An arginine, long and positively charged, projects from a helix near the start of a bacterial lumazine-binding protein. It marks one edge of the site studied here, which spans that helix, a neighboring strand and nearby loops. The binder is a nanobody. Every structure and binding effect below is a model's prediction, and none is an experimental result.

Target sequence: MTEREQVLAVVQGYFDALYNGSVEGFRAIFHPQAQLFTAEGGNEAALDFESYMQRVAGRVAPASRNDQRFDEVVSATIASPTTAHVRVKDALAPNHFVDELLLVKFADGWKIVCKAYAYNNAARAG

Starting nanobody: QVQLQESGGGLVQAGGSLRLSCAASGSTISYAIVGWYRQAPGKQREFVAISLTTYTDYAGSVKGRFTISRDNAKNTVYLQMNSLEPEDTAVYYCNVYKGGTEYWGQGTQVTVSA

Predicted complex (target, then binder):
């Protein structure tokens, strides 16, 4: 598999973990020291990976409600043999998001090291 | 378990067009990574096209001439091949990656004559 194929496999795993609310799915594709950031509407959040897993475990999974999936890969850039950026869209009803995913290739494969995200809820109104 | 069956190959003159189909069964290809690869005689299998959701990418040699698409309702992947050249002659393979597992079709022959 090429580096692009491997990075897309991580992104596919990300979409599935998000939809299924799967902590184990996220652990397979995130670096354990990964960081998550948002500053939506002046409300800043900075989460380490374990804090993010606590949020995942504490919410109702989209799959349990049979929510519609809005997964989209907007762009994918392999910047070097070991670094990549992928912009995605996804949803945790009623909220829609744009996620910026930074990935690094470690000895055990490609991992997400940072997720920066913003709400994209204007699209649902229209 | 996903099973893949390609069709639509054949003999075409240079400058012509073909549309390959890959019917998937056993599991949905929605949100799966789908792709096309090809192998010419005496050469290694090479990447042609890949897609996940709305994202697509292509080998440089086919960009602008080939288009990957899918119809999730029919559980089918397509490769539209335009402006075909003799160097496009190969066996074309459909590929699906889902749930950590890679699935391959048996291939369909495309032959482009001068």
């Amino acid at each position: 598999m090429t580096e692009r194929e491997q990075v897309l496999a991580v992104v596919q795993g990300y979409f599935d973990a998000l939809y299924n609310g799967s902590v184990e799915g996220f652990r397979a594709i995130f670096h354990p020291q990964a960081q998550l950031f948002t500053a939506e509407g002046g409300n800043e959040a900075a989460l380490d990976f374990e804090s993010y897993m606590q949020r995942v475990a504490g919410r109702v999974a989209p799959a349990s409600r049979n929510d519609q999936r809005f997964d989209e890969v907007v762009s994918a850039t392999i910047a070097s043999p070991t670094t990549a950026h992928v912009r995605v869209k996804d949803a945790l009803a009623p909220n829609h998001f744009v996620d910026e995913l930074l990935l690094v290739k470690f000895a055990d494969g490609w991992k997400i090291v940072c997720k920066a995200y913003a709400y994209n809820n204007a699209a649902r109104a229209g | 378990q996903v099973q893949l069956q390609e069709s639509g190959g054949g003999l075409v003159q240079a400058g012509g067009s073909l549309r390959l189909s890959c019917a998937a069964s056993g599991s949905t290809i929605s949100y799966a990574i789908v792709g096309w690869y090809r192998q010419a005689p005496g050469k290694q299998r090479e990447f042609v096209a890949i897609s996940l959701t709305t994202y697509t990418d292509y080998a440089g040699s086919v960009k602008g001439r080939f288009t990957i698409s899918r119809d999730n309702a029919k559980n089918t992947v397509y490769l539209q091949m335009n402006s075909l050249e003799p160097e496009d002659t190969a066996v074309y393979y459909c590929n699906v990656y889902k749930g950590g597992t890679e699935y391959w079709g048996q291939g369909t022959q495309v032959t482009v004559s001068a």

Residues are numbered sequentially along each chain, without an antibody numbering scheme. The target's helix presents R4, E5, L8, A9, V11, Q12 and F15, its strand presents E72, V73, S75 and A76, and its loops add M1, T2, R69 and D71. Each step mutates the best nanobody so far, called the working design, and is compared with it.

Q: What happens with T53N/K98E, in CDR2 and CDR3?

A: The calculation disfavors the pair. Nanobody T53 lies against target D71 and E72 and hydrogen-bonds to the backbone of V73, whereas asparagine keeps only the D71 contact. Nanobody Y31 also loses its hold on target D71 and the R69 backbone. Position 98 only grazes target Q12 with either charge, so the lost contacts are the likelier cause, though the mutations are not tested separately.

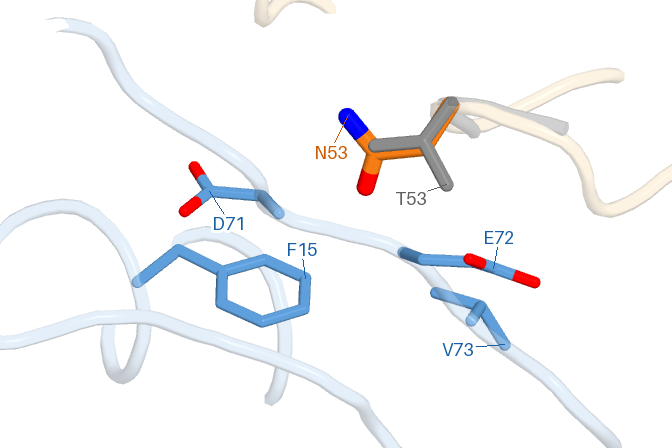
T53N beside target D71, E72 and V73, with the old side chain in gray, the new one in orange and target residues in blue. Throughout, dashed lines are the polar contacts of just the one model drawn; the text goes by what most predictions agree on, which may be fewer bonds.

Q: How does I33L fare in CDR1?

A: It is favored and enters the working design. Both side chains rest against target L8, A9 and Q12, and nanobody Y97 actually loses a backbone hydrogen bond to Q12, so the contacts do not explain the gain. Leucine branches farther from the backbone and may fit the helix more comfortably.

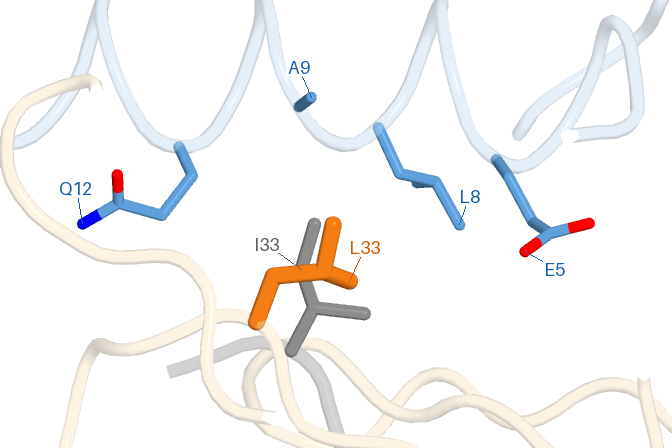
I33L with target L8, A9 and Q12.

Q: What about Y31H/I50V, in CDR1 and CDR2?

A: The calculation favors this pair, and both mutations are carried forward. Histidine keeps the backbone hydrogen bond from position 31 to target Q12 and still touches R69, but gives up D71 and the bond to the R69 backbone. Valine covers target E5 and L8 as isoleucine did. Elsewhere, nanobody F47 gains contact with target T2, and Y97 with M1. The smaller side chains may let the surfaces settle together, but neither can be credited alone.

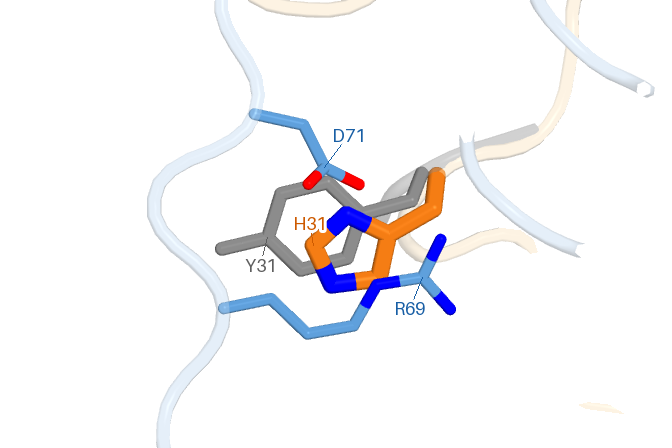
Y31H near target R69 and D71.

Q: Where does L33I/T53G lead?

A: The result is disfavored. Isoleucine adds contact with target Q12, and nanobody Y97 regains its bond there. Glycine, however, leaves position 53 with no lasting contact on the strand, and nanobody L52 slips off target V11. Since isoleucine already ranked below leucine, both mutations may share the cost.

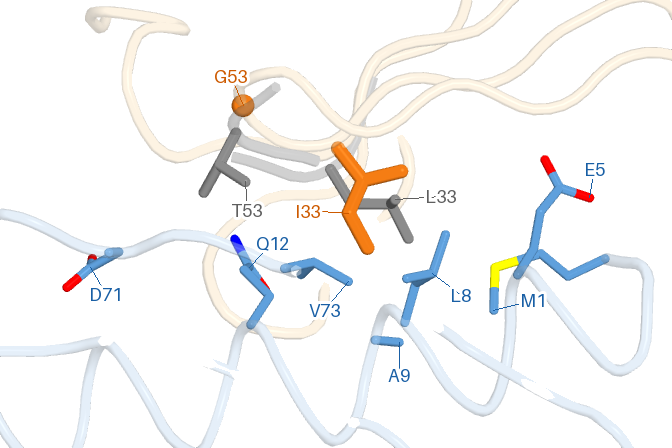
L33I/T53G with target L8, A9, Q12, D71 and V73.

Q: What does Y55R do in CDR2?

A: It is strongly disfavored, and the complex can no longer be modelled reliably. Nanobody Y55 hydrogen-bonds to target R4 and spreads across L8, V73, S75 and A76, linking helix and strand. Arginine would bring a positive charge beside R4 and onto a largely nonpolar patch, a plausible source of trouble.

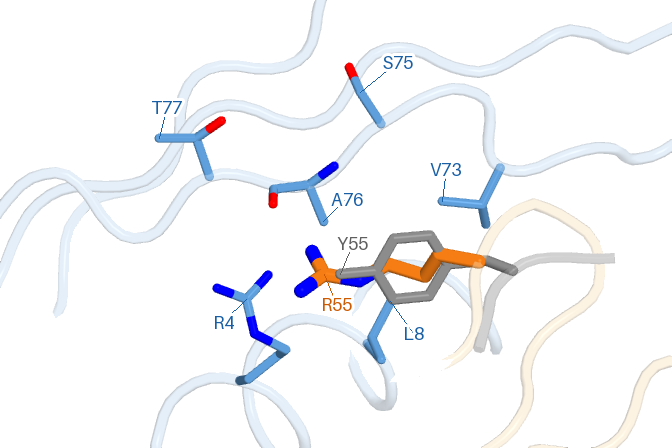
Y55R laid onto the earlier design's pose, near target R4, L8, V73, S75 and A76.

Q: And Y55S/E102W, which pairs that position with one in CDR3?

A: The calculation sees little difference, so the working design stays. Serine retains only target V73 from the tyrosine's footprint, and nanobody V50 loses target L8. Tryptophan settles against target M1, which glutamate hardly reached, while nanobody Y97 leaves M1 and L33 picks up Q12. A gain at 102 could be masking a loss at 55, or a small neutral residue may simply be tolerated there.

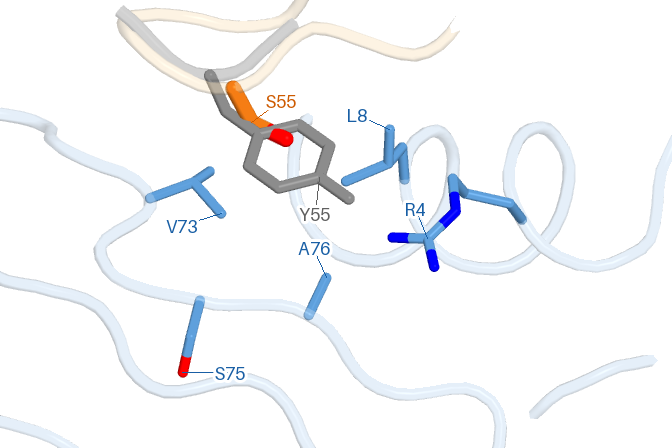
Y55S with target R4, L8, V73, S75 and A76.

Q: How does Y55E compare?

A: It is disfavored by a wide margin. Glutamate forms a salt bridge with target R4 and still touches L8 and V73, but abandons S75 and A76. Nanobody V50 loses target L8 and Y97 loses M1, although L33 gains Q12. Stripping water from a charge near nonpolar residues probably costs more than the salt bridge returns.

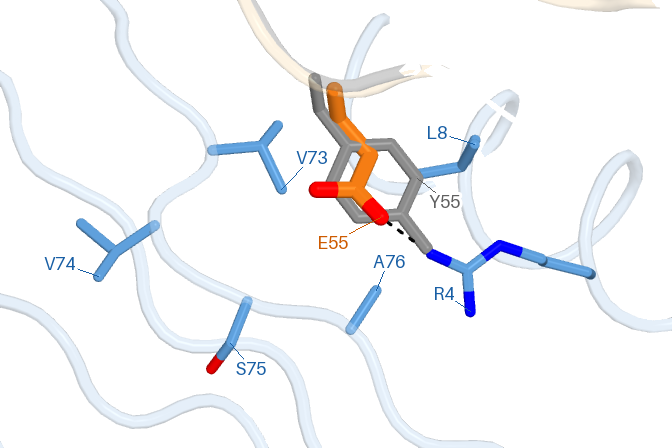
Y55E beside target R4, L8 and V73.

Q: What follows from L33F?

A: The calculation strongly disfavors it and finds no dependable binding arrangement. Nanobody L33 sits against target L8 and A9, on the face of the helix. That space appears to suit an aliphatic side chain and may be too tight for a rigid aromatic ring.

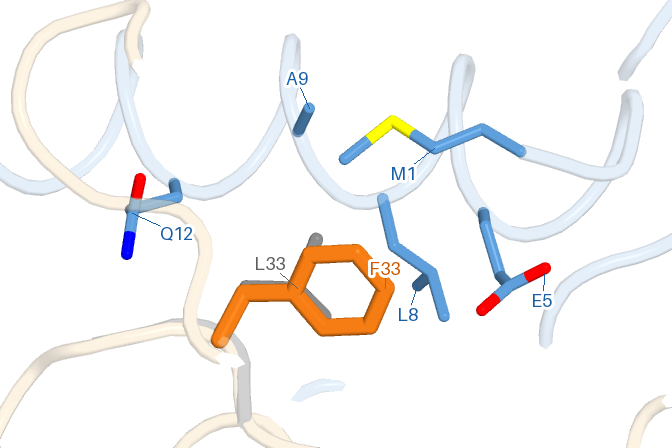
L33F with target E5, L8, A9 and Q12.

Q: What is the effect of D57I, in CDR2?

A: This mutation is heavily disfavored, leaving the nanobody's placement uncertain. Nanobody D57 lies against target R4 and forms a salt bridge with it. Isoleucine offers that arginine neither a charge nor a hydrogen-bond partner, so the loss of a polar neighbor is a likely explanation.

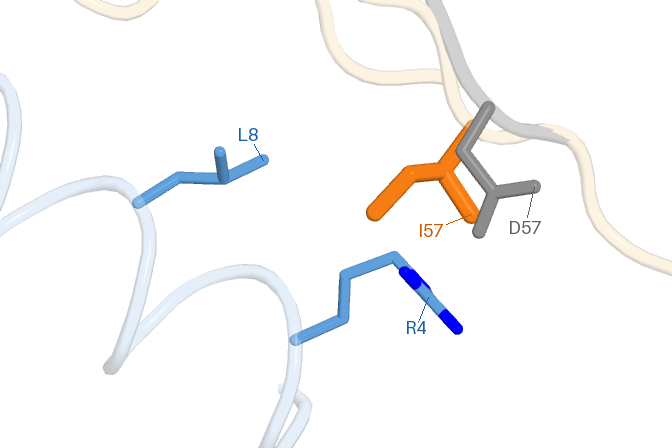
D57I laid onto the earlier design's pose, near target R4 and L8.

Q: How is Y55M received?

A: The calculation disfavors it, though less severely than the charged replacements. Methionine keeps target V73, S75 and A76 on the strand but loses R4 and L8 on the helix, and nanobody V50 also parts from L8. A flexible nonpolar chain seems to do only part of the job of tyrosine's ring and hydroxyl.

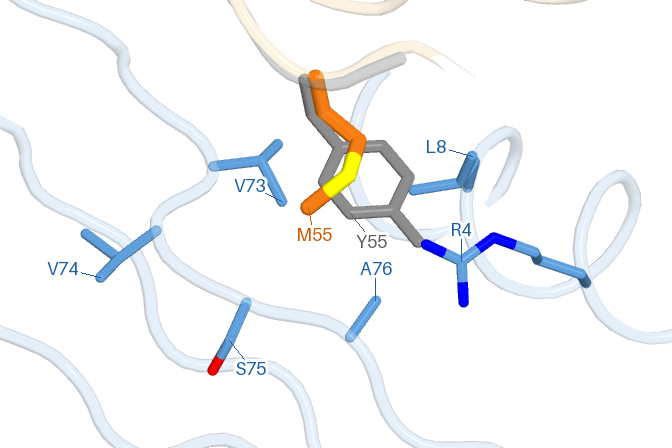
Y55M with target R4, L8, V73, S75 and A76.

Q: What comes of L33F/Y55W?

A: The pair is strongly disfavored, with no trustworthy model of the complex. It enlarges both the residue facing target L8 and A9 and the one spanning R4 and the strand. L33F alone has a similar effect, so this step says little about tryptophan at 55.

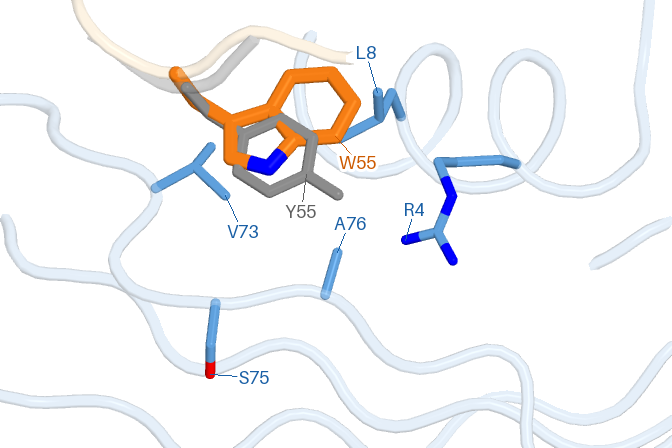
Y55W laid onto the earlier design's pose, near target R4, L8, V73, S75 and A76.

Q: What does E102L bring?

A: It is favored by the calculation and joins the working design. Glutamate only brushes target M1, whereas leucine rests against it, and nanobody Y97 gives up its own M1 contact. A nonpolar partner plausibly suits methionine better than a carboxylate does. This also fits the idea that tryptophan at 102 offset a loss in the earlier pair.

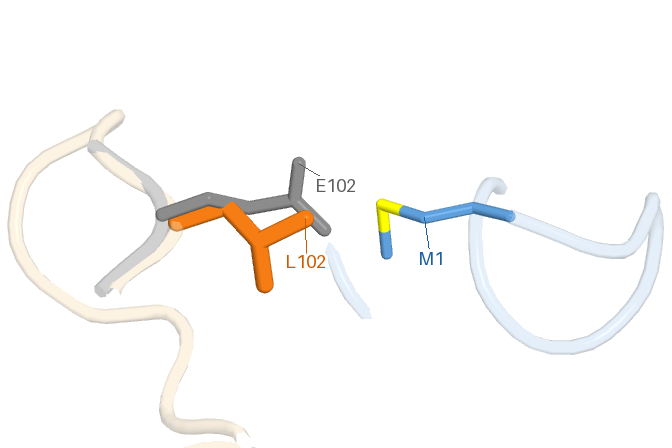
E102L beside target M1.

Q: How do things stand after Y97K/G99S, both in CDR3?

A: The combination is disfavored. Lysine keeps the tyrosine's contact with target A9 and reaches M1, but nanobody L102 loses M1. Position 99 stays at the fringe of target Q12. Trading leucine's contact for that of a charged residue may be a poor exchange, and serine could also restrict the loop.

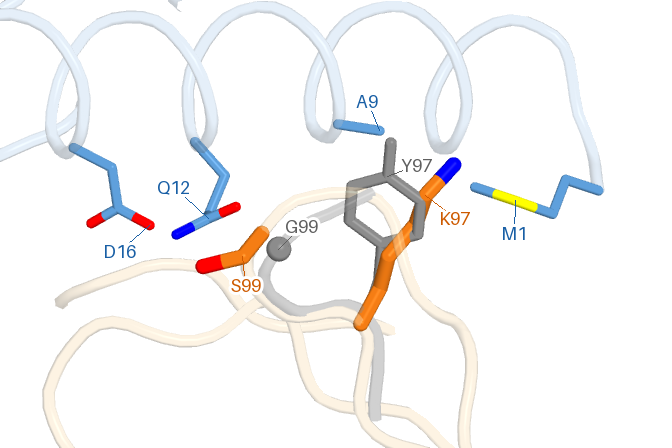
Y97K/G99S with target M1, A9 and Q12.

Q: What about D57N/Y97W?

A: The calculation rates it about level with the working design, which is kept. Asparagine stays against target R4 without the salt bridge, while tryptophan touches target M1 as well as A9. Set beside D57I, this suggests that a polar residue at 57 may suffice, unless tryptophan is compensating for the missing charge.

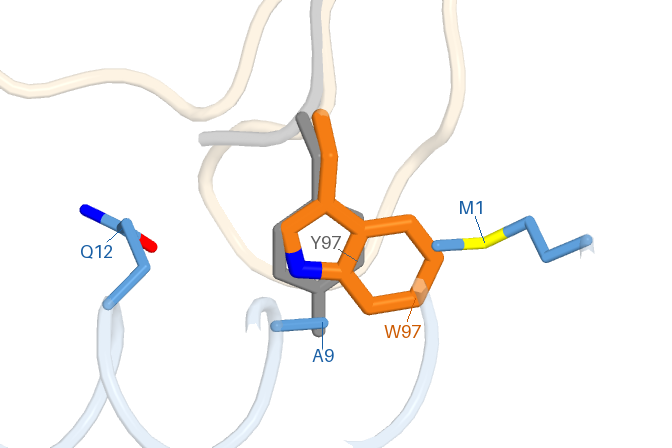
Y97W near target M1, A9 and Q12.

Q: How does H31Q/T53F turn out?

A: These mutations are disfavored together. Glutamine preserves the histidine's contacts with target Q12 and R69. Phenylalanine reaches target F15 and keeps D71, but loses E72 and the hydrogen bond to the V73 backbone, while nanobody L52 loses target V11. The contacts point toward position 53, where a ring seems a poor substitute for a hydroxyl.

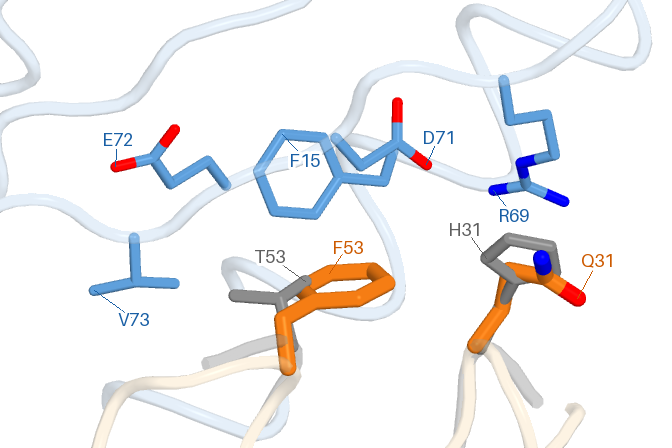
T53F/H31Q with target F15, R69, D71, E72 and V73.

Q: What happens with V50I/T53G?

A: The calculation disfavors it by a large margin. Isoleucine still meets target E5 and L8, but glycine again lets go of the strand. Nanobody F47 loses target T2 and E5, and L52 loses L8. The added bulk at 50 and the missing anchor at 53 may together unsettle the interface.

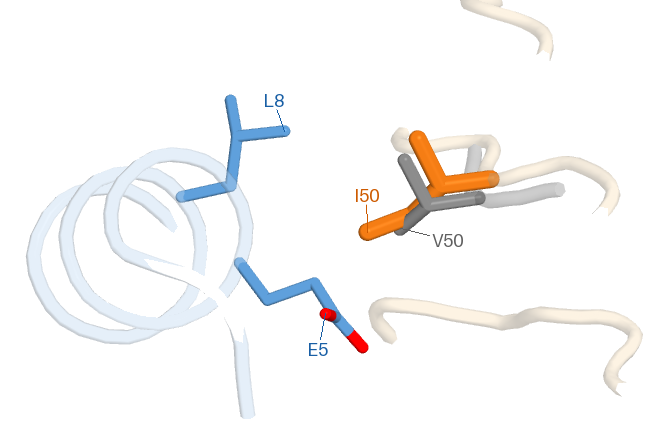
V50I beside target E5 and L8.

The best design overall carries Y31H/I33L/I50V/E102L. The calculation strongly favors it over the starting nanobody and predicts its interface with confidence.

Final nanobody: QVQLQESGGGLVQAGGSLRLSCAASGSTISHALVGWYRQAPGKQREFVAVSLTTYTDYAGSVKGRFTISRDNAKNTVYLQMNSLEPEDTAVYYCNVYKGGTLYWGQGTQVTVSA

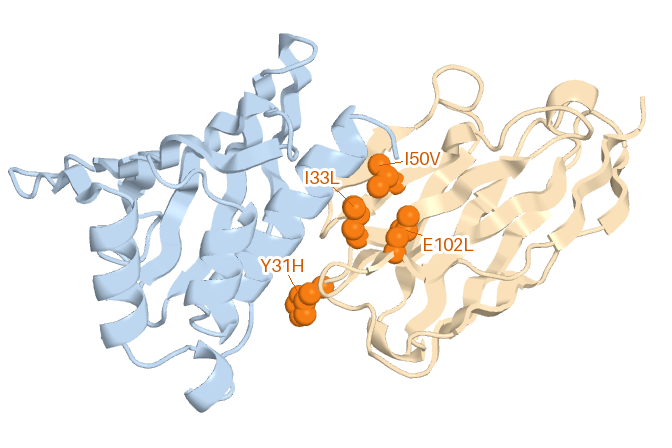
The whole final complex, with the target in pale blue, the nanobody in pale orange and side chains that differ from the start as orange spheres.

Against this target, the predictions favor moderately sized aliphatic side chains around L8 on the helix. The nanobody supplies these with L33, V50 and L52, and phenylalanine at 33 is best avoided. Framework residues Y37 and F47 meet target E5, the former through a hydrogen bond, while H31 bonds through its backbone to target Q12. At the edge, target M1 prefers leucine to glutamate at 102, and an aromatic residue at 97 covers target A9.

On the strand, the predictions favor threonine at 53, hydrogen-bonded to the backbone of target V73. Every replacement is disfavored, although each comes with a second mutation. Tyrosine at 55 is the best-supported link between strand and helix, with methionine a poorer choice and either charge far poorer. Finally, target R4 is best met by that tyrosine's hydroxyl and a polar residue at 57, with aspartate retained, asparagine possibly tolerated and isoleucine to be avoided.